The starting design is a 113-residue nanobody, modelled against the S1 motif domain of ribonuclease R from Mycoplasma pneumoniae, with CDR2, CDR3 and part of its framework lying on the target's strands and adjoining loops. Every structure and binding verdict here comes from computation, not experiment.

Target sequence: GQTFHGFISAITSFGIFMRMDENNFDGLIKITSIPEDFFVFEKDRMVLRGKRTNKVFRIGDRLTAKLTEIDTVQKRAILTLV

Starting nanobody, numbered sequentially rather than by an antibody scheme: DVQLVESGGGLVQPGGSLRLSCAASESTFSRSPMAWYRQGPGEQRELVAVILSSGFAFYADSVKGRFTISRDNAKNMVYLLMSNLRPEDTAVYYCNRLQQGPWGQGTQVTVSS

Backbone model:
């Protein structure tokens, strides 16, 4: 449940990779976990676009997210937007 | 000026294994997140696996538990170990940076009895 701040380091069909300022690691925000819209990955533009709101996530955007899953053996971190 | 060279593909029976290799130029690699993509017949190229500079790895659901991505930063190499291969894994496999640069030639993997 800890909250982290950072920026989008990559946008993919898996979702958003966020580089966290606090620890300099990346975590994944799954595309299906982003609330209040249906986001589509636009490969040619490297953005996620919300179909209802037209909100756009771009590389370099600042985000705040909660850590919802960590696997220290496989070195994975799953985040959820706040 | 070739920046990515994929190799290790071939013909294999269902259930078999292959290990793909990707030799990347230093400028392409740059300790960046790297990825494997694949493109099957008549399909769009799809992301298969990601490995971050930290060594963290993420996989498409269709290959989770069967494929393993790894990297050797000293040699600028990325690998994809594929096991328990299925006919639907048949594709040309490409490596690239996660934020995609120029594509290499790819390496063909064919899973067929």
């Amino acid at each position: 449940g800890q909250t982290f701040h950072g920026f989008i380091s990559a946008i993919t069909s898996f979702g958003i990779f966020m580089r966290m300022d606090e620890n300099n690691f990346d975590g994944l925000i799954k595309i299906t976990s982003i609330p209040e819209d249906f986001f589509v990955f636009e490969k040619d533009r490297m953005v996620l676009r919300g179909k209802r709101t037209n909100k756009v996530f771009r590389i370099g955007d600042r985000l705040t997210a909660k850590l919802t899953e960590i696997d220290t053996v496989q070195k994975r971190a799953i985040l959820t937007l706040v | 000026d070739v920046q990515l060279v994929e190799s290790g593909g071939g013909l294999v029976q269902p259930g078999g294994s292959l290990r793909l290799s990707c030799a990347a130029s230093e400028s392409t690699f740059s300790r960046s997140p790297m990825a494997w993509y694949r493109q099957g017949p008549g399909e769009q190229r799809e992301l298969v696996a990601v490995i971050l500079s930290s060594g963290f790895a993420f996989y498409a659901d269709s290959v989770k538990g069967r494929f393993t991505i790894s990297r050797d930063n000293a040699k600028n190499m990325v690998y994809l170990l594929m096991s328990n291969l299925r006919p639907e894994d048949t594709a040309v496999y490409y490596c690239n940076r996660l934020q995609q640069g120029p594509w290499g030639q790819g390496t063909q993997v064919t899973v067929s009895s």

The binder's framework residues Leu47 and Ala60 rest on the target's Phe14, and Leu47 also meets its Thr12. In CDR2, Val50 covers target Phe14 and Phe17, Leu52 meets target Phe17 and Asp26, Phe56 lies along target Lys75 and Arg76, and Phe58 sits against target Phe14, Phe17 and Leu28. In CDR3, Leu98 touches target Ala10, Thr12 and Phe17, while Gln99 hydrogen-bonds to the backbone of target Ser9. All mutations are in the binder, and each variant is made from the running best, initially this design.

The first variant combines phenylalanine 56 to histidine, phenylalanine 58 to arginine and leucine 98 to proline. Predicted affinity declines from the running best. The model cannot place this variant reliably, so its new contacts are unknown. Three hydrophobic contact residues change at once, and none can be singled out.

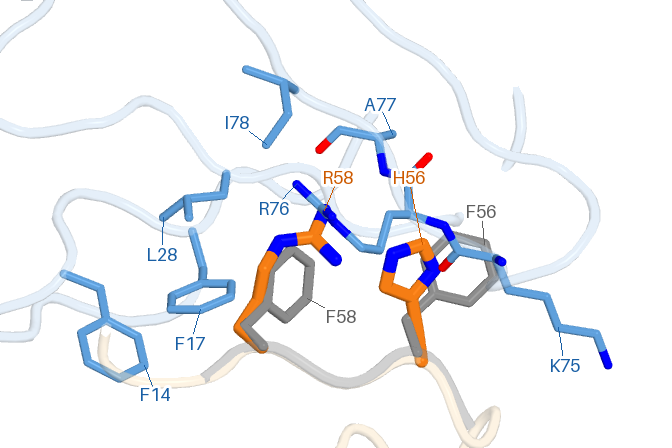
Phenylalanine 58 to arginine and phenylalanine 56 to histidine, overlaid on the earlier pose near target Phe14, Phe17, Lys75 and Arg76, with old side chains gray, new ones orange and target residues blue. Dashes in these pictures mark polar contacts in a single prediction; a bond that most other predictions lack is treated as absent in the text.

Next come phenylalanine 56 to serine, tyrosine 59 to serine and leucine 98 to arginine. Against the target, this form is predicted to perform far worse, and its position is uncertain. Binder Tyr59 only grazes target Phe14, so the lost ring at 56 and the charge introduced beside target Phe17 are likelier causes.

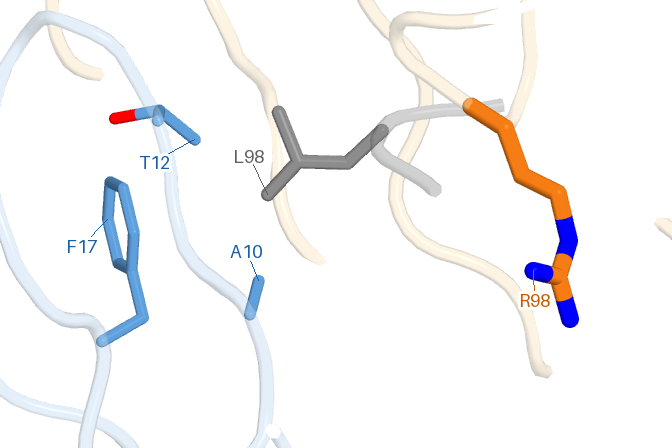
Leucine 98 to arginine, overlaid on the earlier pose near target Ala10, Thr12 and Phe17.

The variant carrying only phenylalanine 56 to arginine is predicted to bind far worse. No dependable arrangement emerges. The original ring lies along target Lys75 and Arg76, whose long side chains offer nonpolar surface but end in positive charges. Arginine probably sacrifices the packing and adds repulsion.

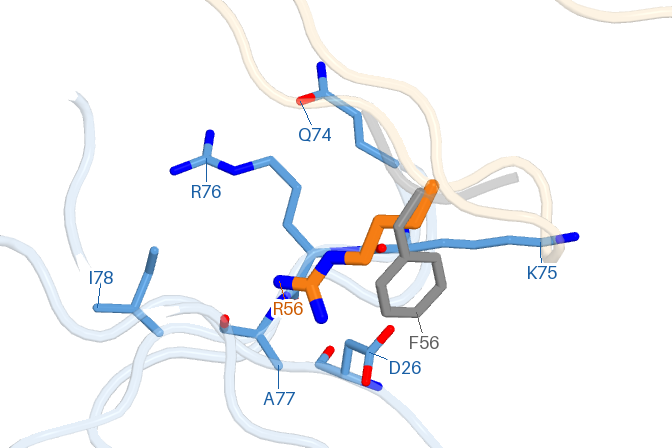
Phenylalanine 56 to arginine, overlaid on the earlier pose near target Lys75 and Arg76.

Serine 32 to asparagine, proline 33 to phenylalanine and alanine 57 to threonine together improve predicted affinity greatly. In CDR1, position 32 still has no lasting contact, but Phe33 reaches target Ala10, Phe17 and Asp26, where proline held nothing steadily. Ala57 only brushed target Arg76, whereas Thr57 forms a backbone-to-backbone hydrogen bond with target Lys75.

Binder Leu98 loses target Ala10, and Gln99 loses its hydrogen bond. The added aromatic surface and backbone pairing plausibly outweigh these losses, though their shares cannot be separated. All three mutations pass into the running best.

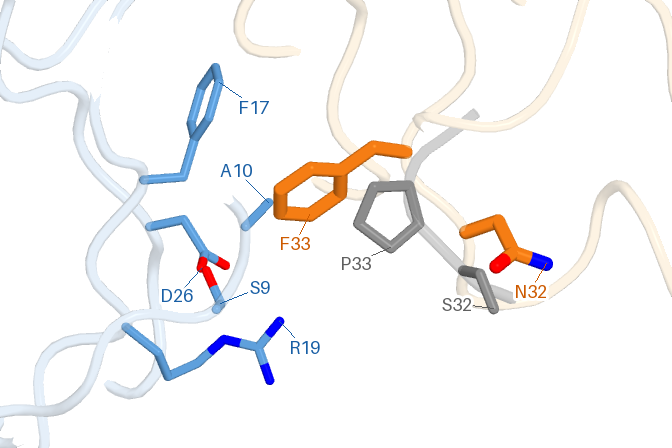
Proline 33 to phenylalanine and serine 32 to asparagine, with target Ala10, Phe17 and Asp26.

The modelled effect of phenylalanine 56 to aspartate with tyrosine 59 to serine is strongly negative. Binder Phe56 now spans target Lys75, Arg76 and Ala77, but the variant finds no reliable placement. Although aspartate might seem to suit basic neighbours, opposite charge apparently cannot replace the ring, with the caveat that position 59 also changes.

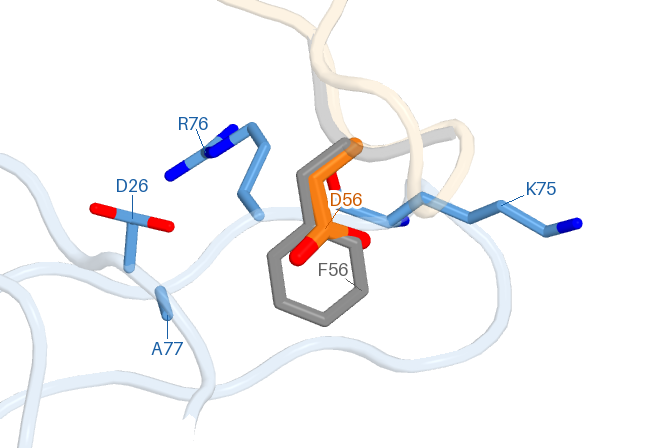
Phenylalanine 56 to aspartate, overlaid on the earlier pose near target Lys75, Arg76 and Ala77.

Phenylalanine 58 to tyrosine is expected to raise affinity. The ring stays against target Phe14, Phe17 and Leu28, exchanges target Ile78 for Arg76, and gains a hydrogen bond to the backbone of target Ala77. The hydroxyl presumably finds a polar partner at the edge of the hydrophobic patch while the ring keeps its place. Tyr58 joins the running best.

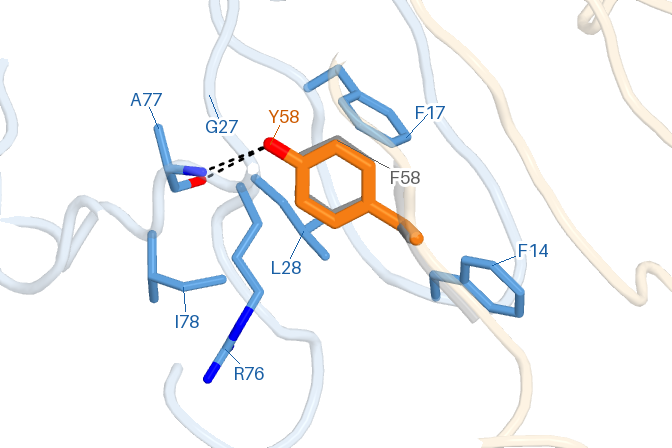
Phenylalanine 58 to tyrosine, with target Phe14, Phe17, Leu28, Arg76 and Ala77.

With phenylalanine 56 to leucine, predicted affinity falls below the running best. Leucine retains target Lys75 and Arg76 but no longer reaches Ala77. Hydrophobicity alone seems insufficient, as the shorter, branched side chain covers less of this stretch than a flat ring.

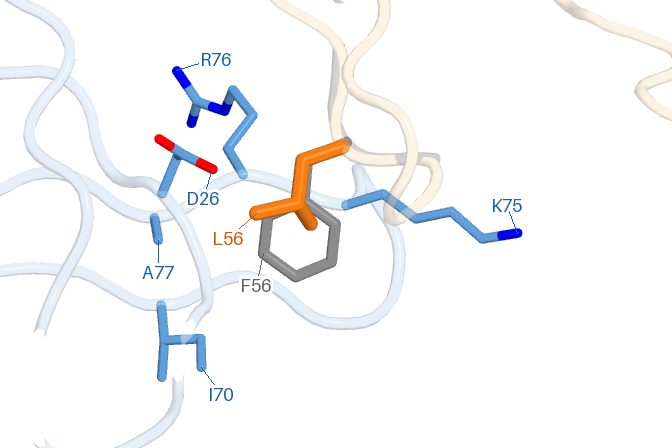
Phenylalanine 56 to leucine, with target Lys75, Arg76 and Ala77.

The form combining phenylalanine 56 to alanine, tyrosine 58 to tryptophan and leucine 98 to serine performs far worse in the prediction. Its docking is unresolved. Two packing side chains shrink and the hydroxyl that bonds to target Ala77 disappears, so tryptophan itself cannot be judged.

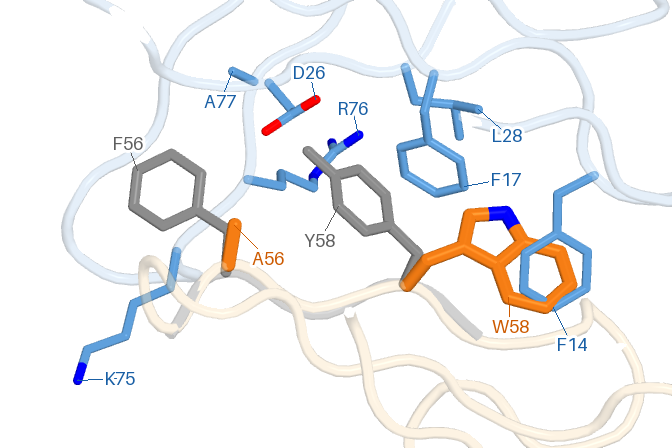
Tyrosine 58 to tryptophan and phenylalanine 56 to alanine, overlaid on the earlier pose near target Phe14, Phe17, Lys75 and Arg76.

A variant with leucine 52 to alanine and tyrosine 58 to aspartate is predicted to bind far worse. It too lacks a trustworthy placement. Both original side chains cover target Phe17; shortening one and putting a carboxylate in place of the other probably leaves the hydrophobic patch poorly matched.

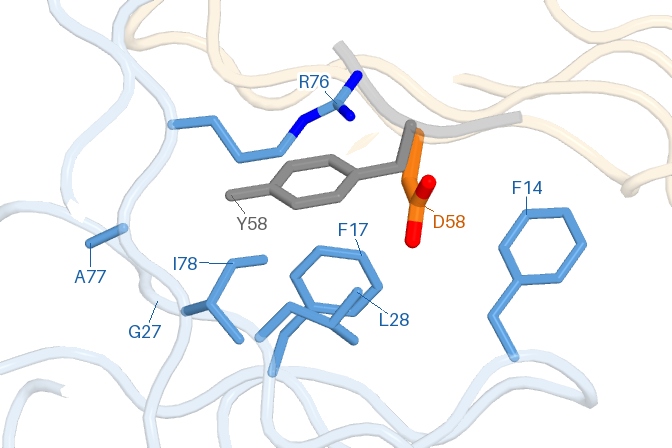
Tyrosine 58 to aspartate, with target Phe14, Phe17, Leu28 and Ala77.

Leucine 52 to glutamine, tyrosine 58 to phenylalanine and tyrosine 59 to asparagine together weaken predicted affinity sharply. Gln52 hydrogen-bonds to target Asp26, including its backbone, but gives up target Phe17. Phe58 loses target Arg76 and the bond to Ala77, while Asn59 skims target Phe14 as tyrosine did. Binder Ser54 newly touches target Phe25. The new contacts apparently fail to repay those lost.

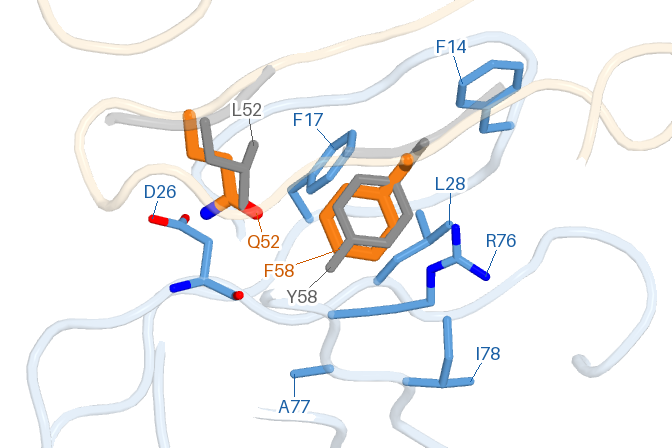
Tyrosine 58 to phenylalanine and leucine 52 to glutamine, with target Phe17, Asp26 and Ala77.

For phenylalanine 33 to arginine with leucine 98 to phenylalanine, the computed effect on binding is strongly negative. The model settles on no clear complex. Both original residues lie against target Phe17, so charge at one position or extra bulk at the other could be responsible.

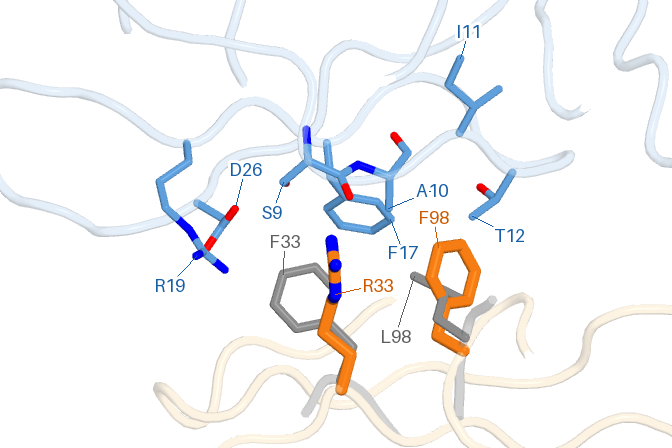
Phenylalanine 33 to arginine and leucine 98 to phenylalanine, overlaid on the earlier pose near target Ala10, Thr12 and Phe17.

Arginine 31 to glycine with serine 53 to arginine is expected to raise affinity. Neither position holds a steady contact before or after. Nearby, binder Asn32 gains a hydrogen bond to target Asp26, while Phe33 leaves that residue and now rests on target Ser9, Ala10 and Phe17. A small adjustment of CDR1 is a possible, indirect explanation. Both mutations are carried forward.

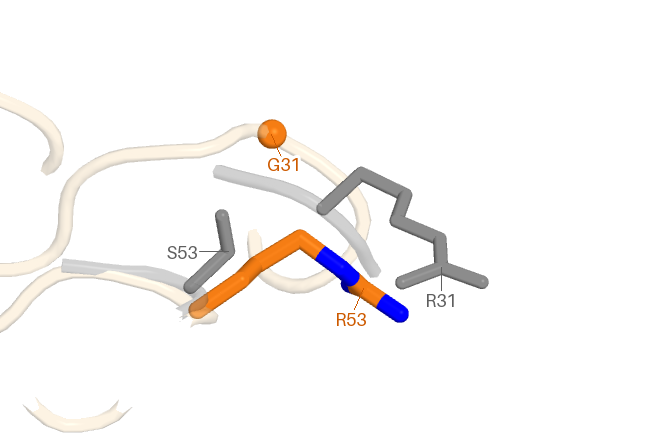
Arginine 31 to glycine and serine 53 to arginine, with no target residue close enough to be drawn.

Phenylalanine 33 to threonine brings a large predicted decline from the running best. Threonine keeps none of the ring's contacts, and binder Asn32 loses its bond to target Asp26. Binder Leu98 and Gln99 recover their starting contacts with target Ala10 and Ser9, without making up the difference. This single mutation suggests that the ring at 33 matters in its own right.

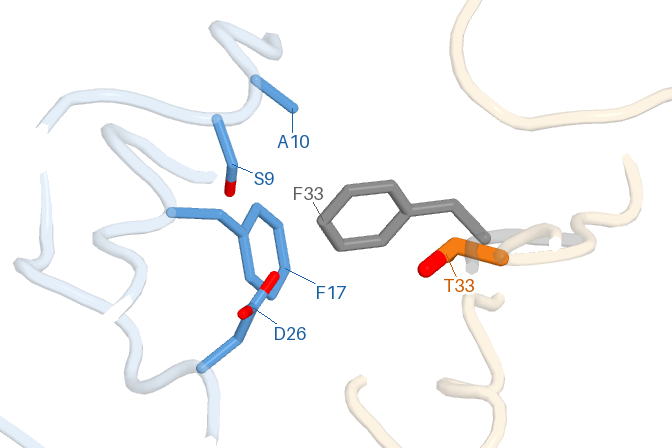
Phenylalanine 33 to threonine, with target Ser9, Ala10, Phe17 and Asp26.

Against the target, the form with phenylalanine 56 to tryptophan and tyrosine 58 to phenylalanine is predicted to perform far worse. Trp56 touches the same three target residues as phenylalanine, so its larger ring reaches no new partner. Phe58 loses the bond to target Ala77, as well as the contact with target Ile78 that Tyr58 makes in the running best.

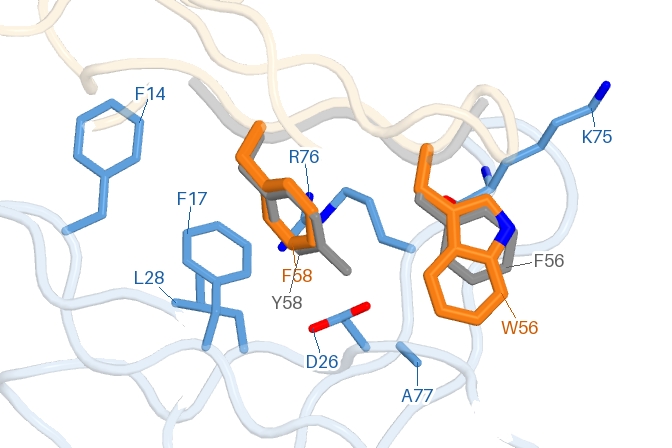
Tyrosine 58 to phenylalanine and phenylalanine 56 to tryptophan, with target Phe17, Lys75, Arg76 and Ala77.

The variant with phenylalanine 33 to arginine alone is predicted to bind far worse. It cannot be placed with any assurance, even with Leu98 intact. Arginine is long and target Asp26 is nearby, but a flexible, charged side chain seems a poor substitute for a ring over target Ala10 and Phe17.

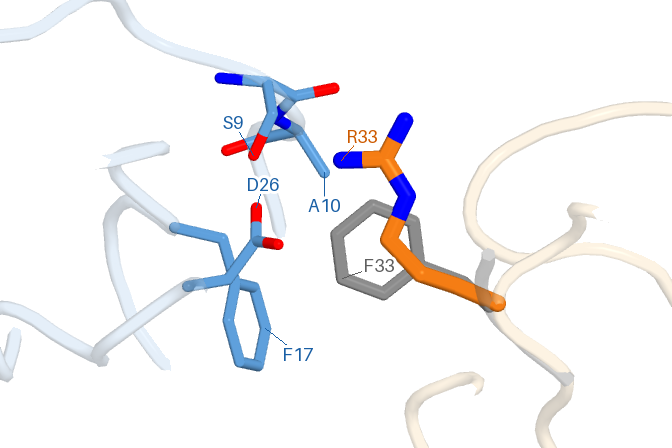
Phenylalanine 33 to arginine, overlaid on the earlier pose near target Ala10, Phe17 and Asp26.

Phenylalanine 56 to leucine, repeated on the present running best, weakens predicted affinity. Contact with target Ala77 is again lost. Binder Thr57 gains a hydrogen bond to the backbone of target Gln74, which apparently does not compensate for the reduced coverage.

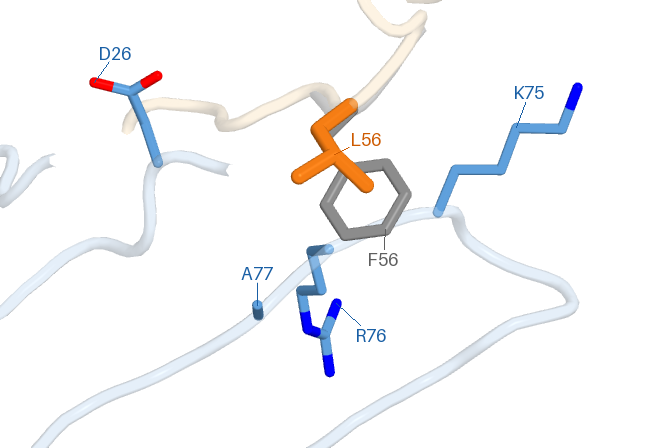
Phenylalanine 56 to leucine, with target Asp26, Lys75, Arg76 and Ala77.

On its own, tyrosine 58 to phenylalanine has a negative effect on modelled binding. The ring keeps target Phe14, Phe17, Leu28 and Ile78 but loses Arg76 and the bond to Ala77, and binder Lys64 comes near the like charge of target Arg76. This supports a role for the hydroxyl. The decline is milder than when Trp56 accompanies it, implying that tryptophan carries a cost its contacts do not explain.

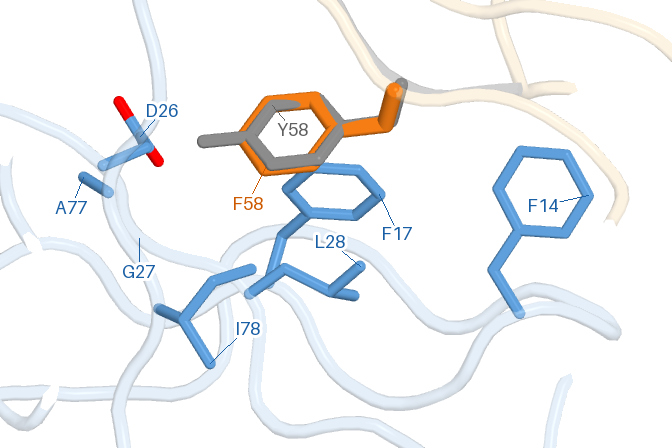
Tyrosine 58 to phenylalanine, with target Phe14, Phe17, Leu28, Ala77 and Ile78.

Phenylalanine 56 to tyrosine, tyrosine 59 to phenylalanine and leucine 98 to tyrosine are together expected to lower affinity greatly. No reliable complex is obtained. A large ring may crowd the space that Leu98 fills against target Thr12 and Phe17, but the three mutations cannot be disentangled.

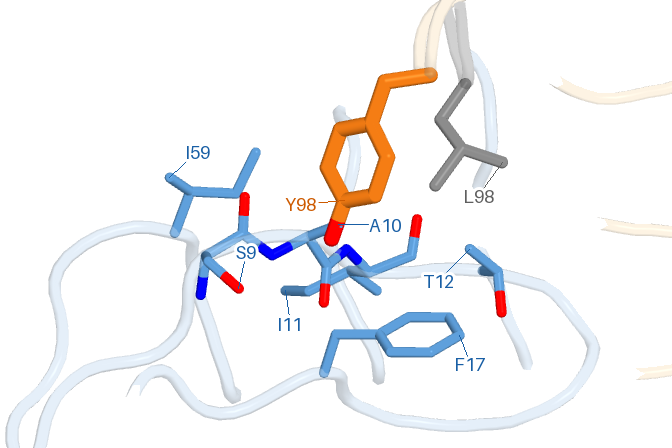
Leucine 98 to tyrosine, overlaid on the earlier pose near target Ala10, Thr12 and Phe17.

The overall best design carries Gly31, Asn32, Phe33, Arg53, Thr57 and Tyr58. It is predicted to bind far better than the start, through a confidently modelled interface that also sets binder Gln100 against target Lys43.

Final sequence: DVQLVESGGGLVQPGGSLRLSCAASESTFSGNFMAWYRQGPGEQRELVAVILRSGFTYYADSVKGRFTISRDNAKNMVYLLMSNLRPEDTAVYYCNRLQQGPWGQGTQVTVSS

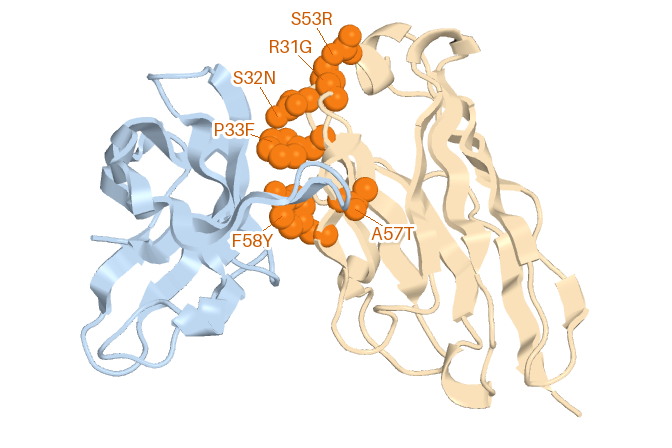
The final complex, with the target pale blue, the binder pale orange and side chains that differ from the start as orange spheres.

The predictions favor a binder that covers the target's Phe14 and Phe17 with nonpolar side chains and adds hydrogen bonds around them. Three binder rings have the clearest support: phenylalanine at 33 over target Ser9, Ala10 and Phe17; phenylalanine at 56 along target Lys75 to Ala77; and tyrosine at 58, which covers the hydrophobic patch while bonding to the backbone of target Ala77.

Leucines at binder positions 52 and 98 appear worth keeping, although they are only ever changed alongside other residues. Binder Leu47, Val50 and Ala60 complete the cover and remain untested. At the rim, the favored design bonds Asn32 to target Asp26 and pairs the backbone of Thr57 with that of target Lys75.

The predictions disfavor charged or smaller side chains in place of the three rings, extra bulk at 56, and removal of the hydroxyl at 58. On this surface, a new hydrogen bond appears most useful when the hydrophobic packing beside it is preserved.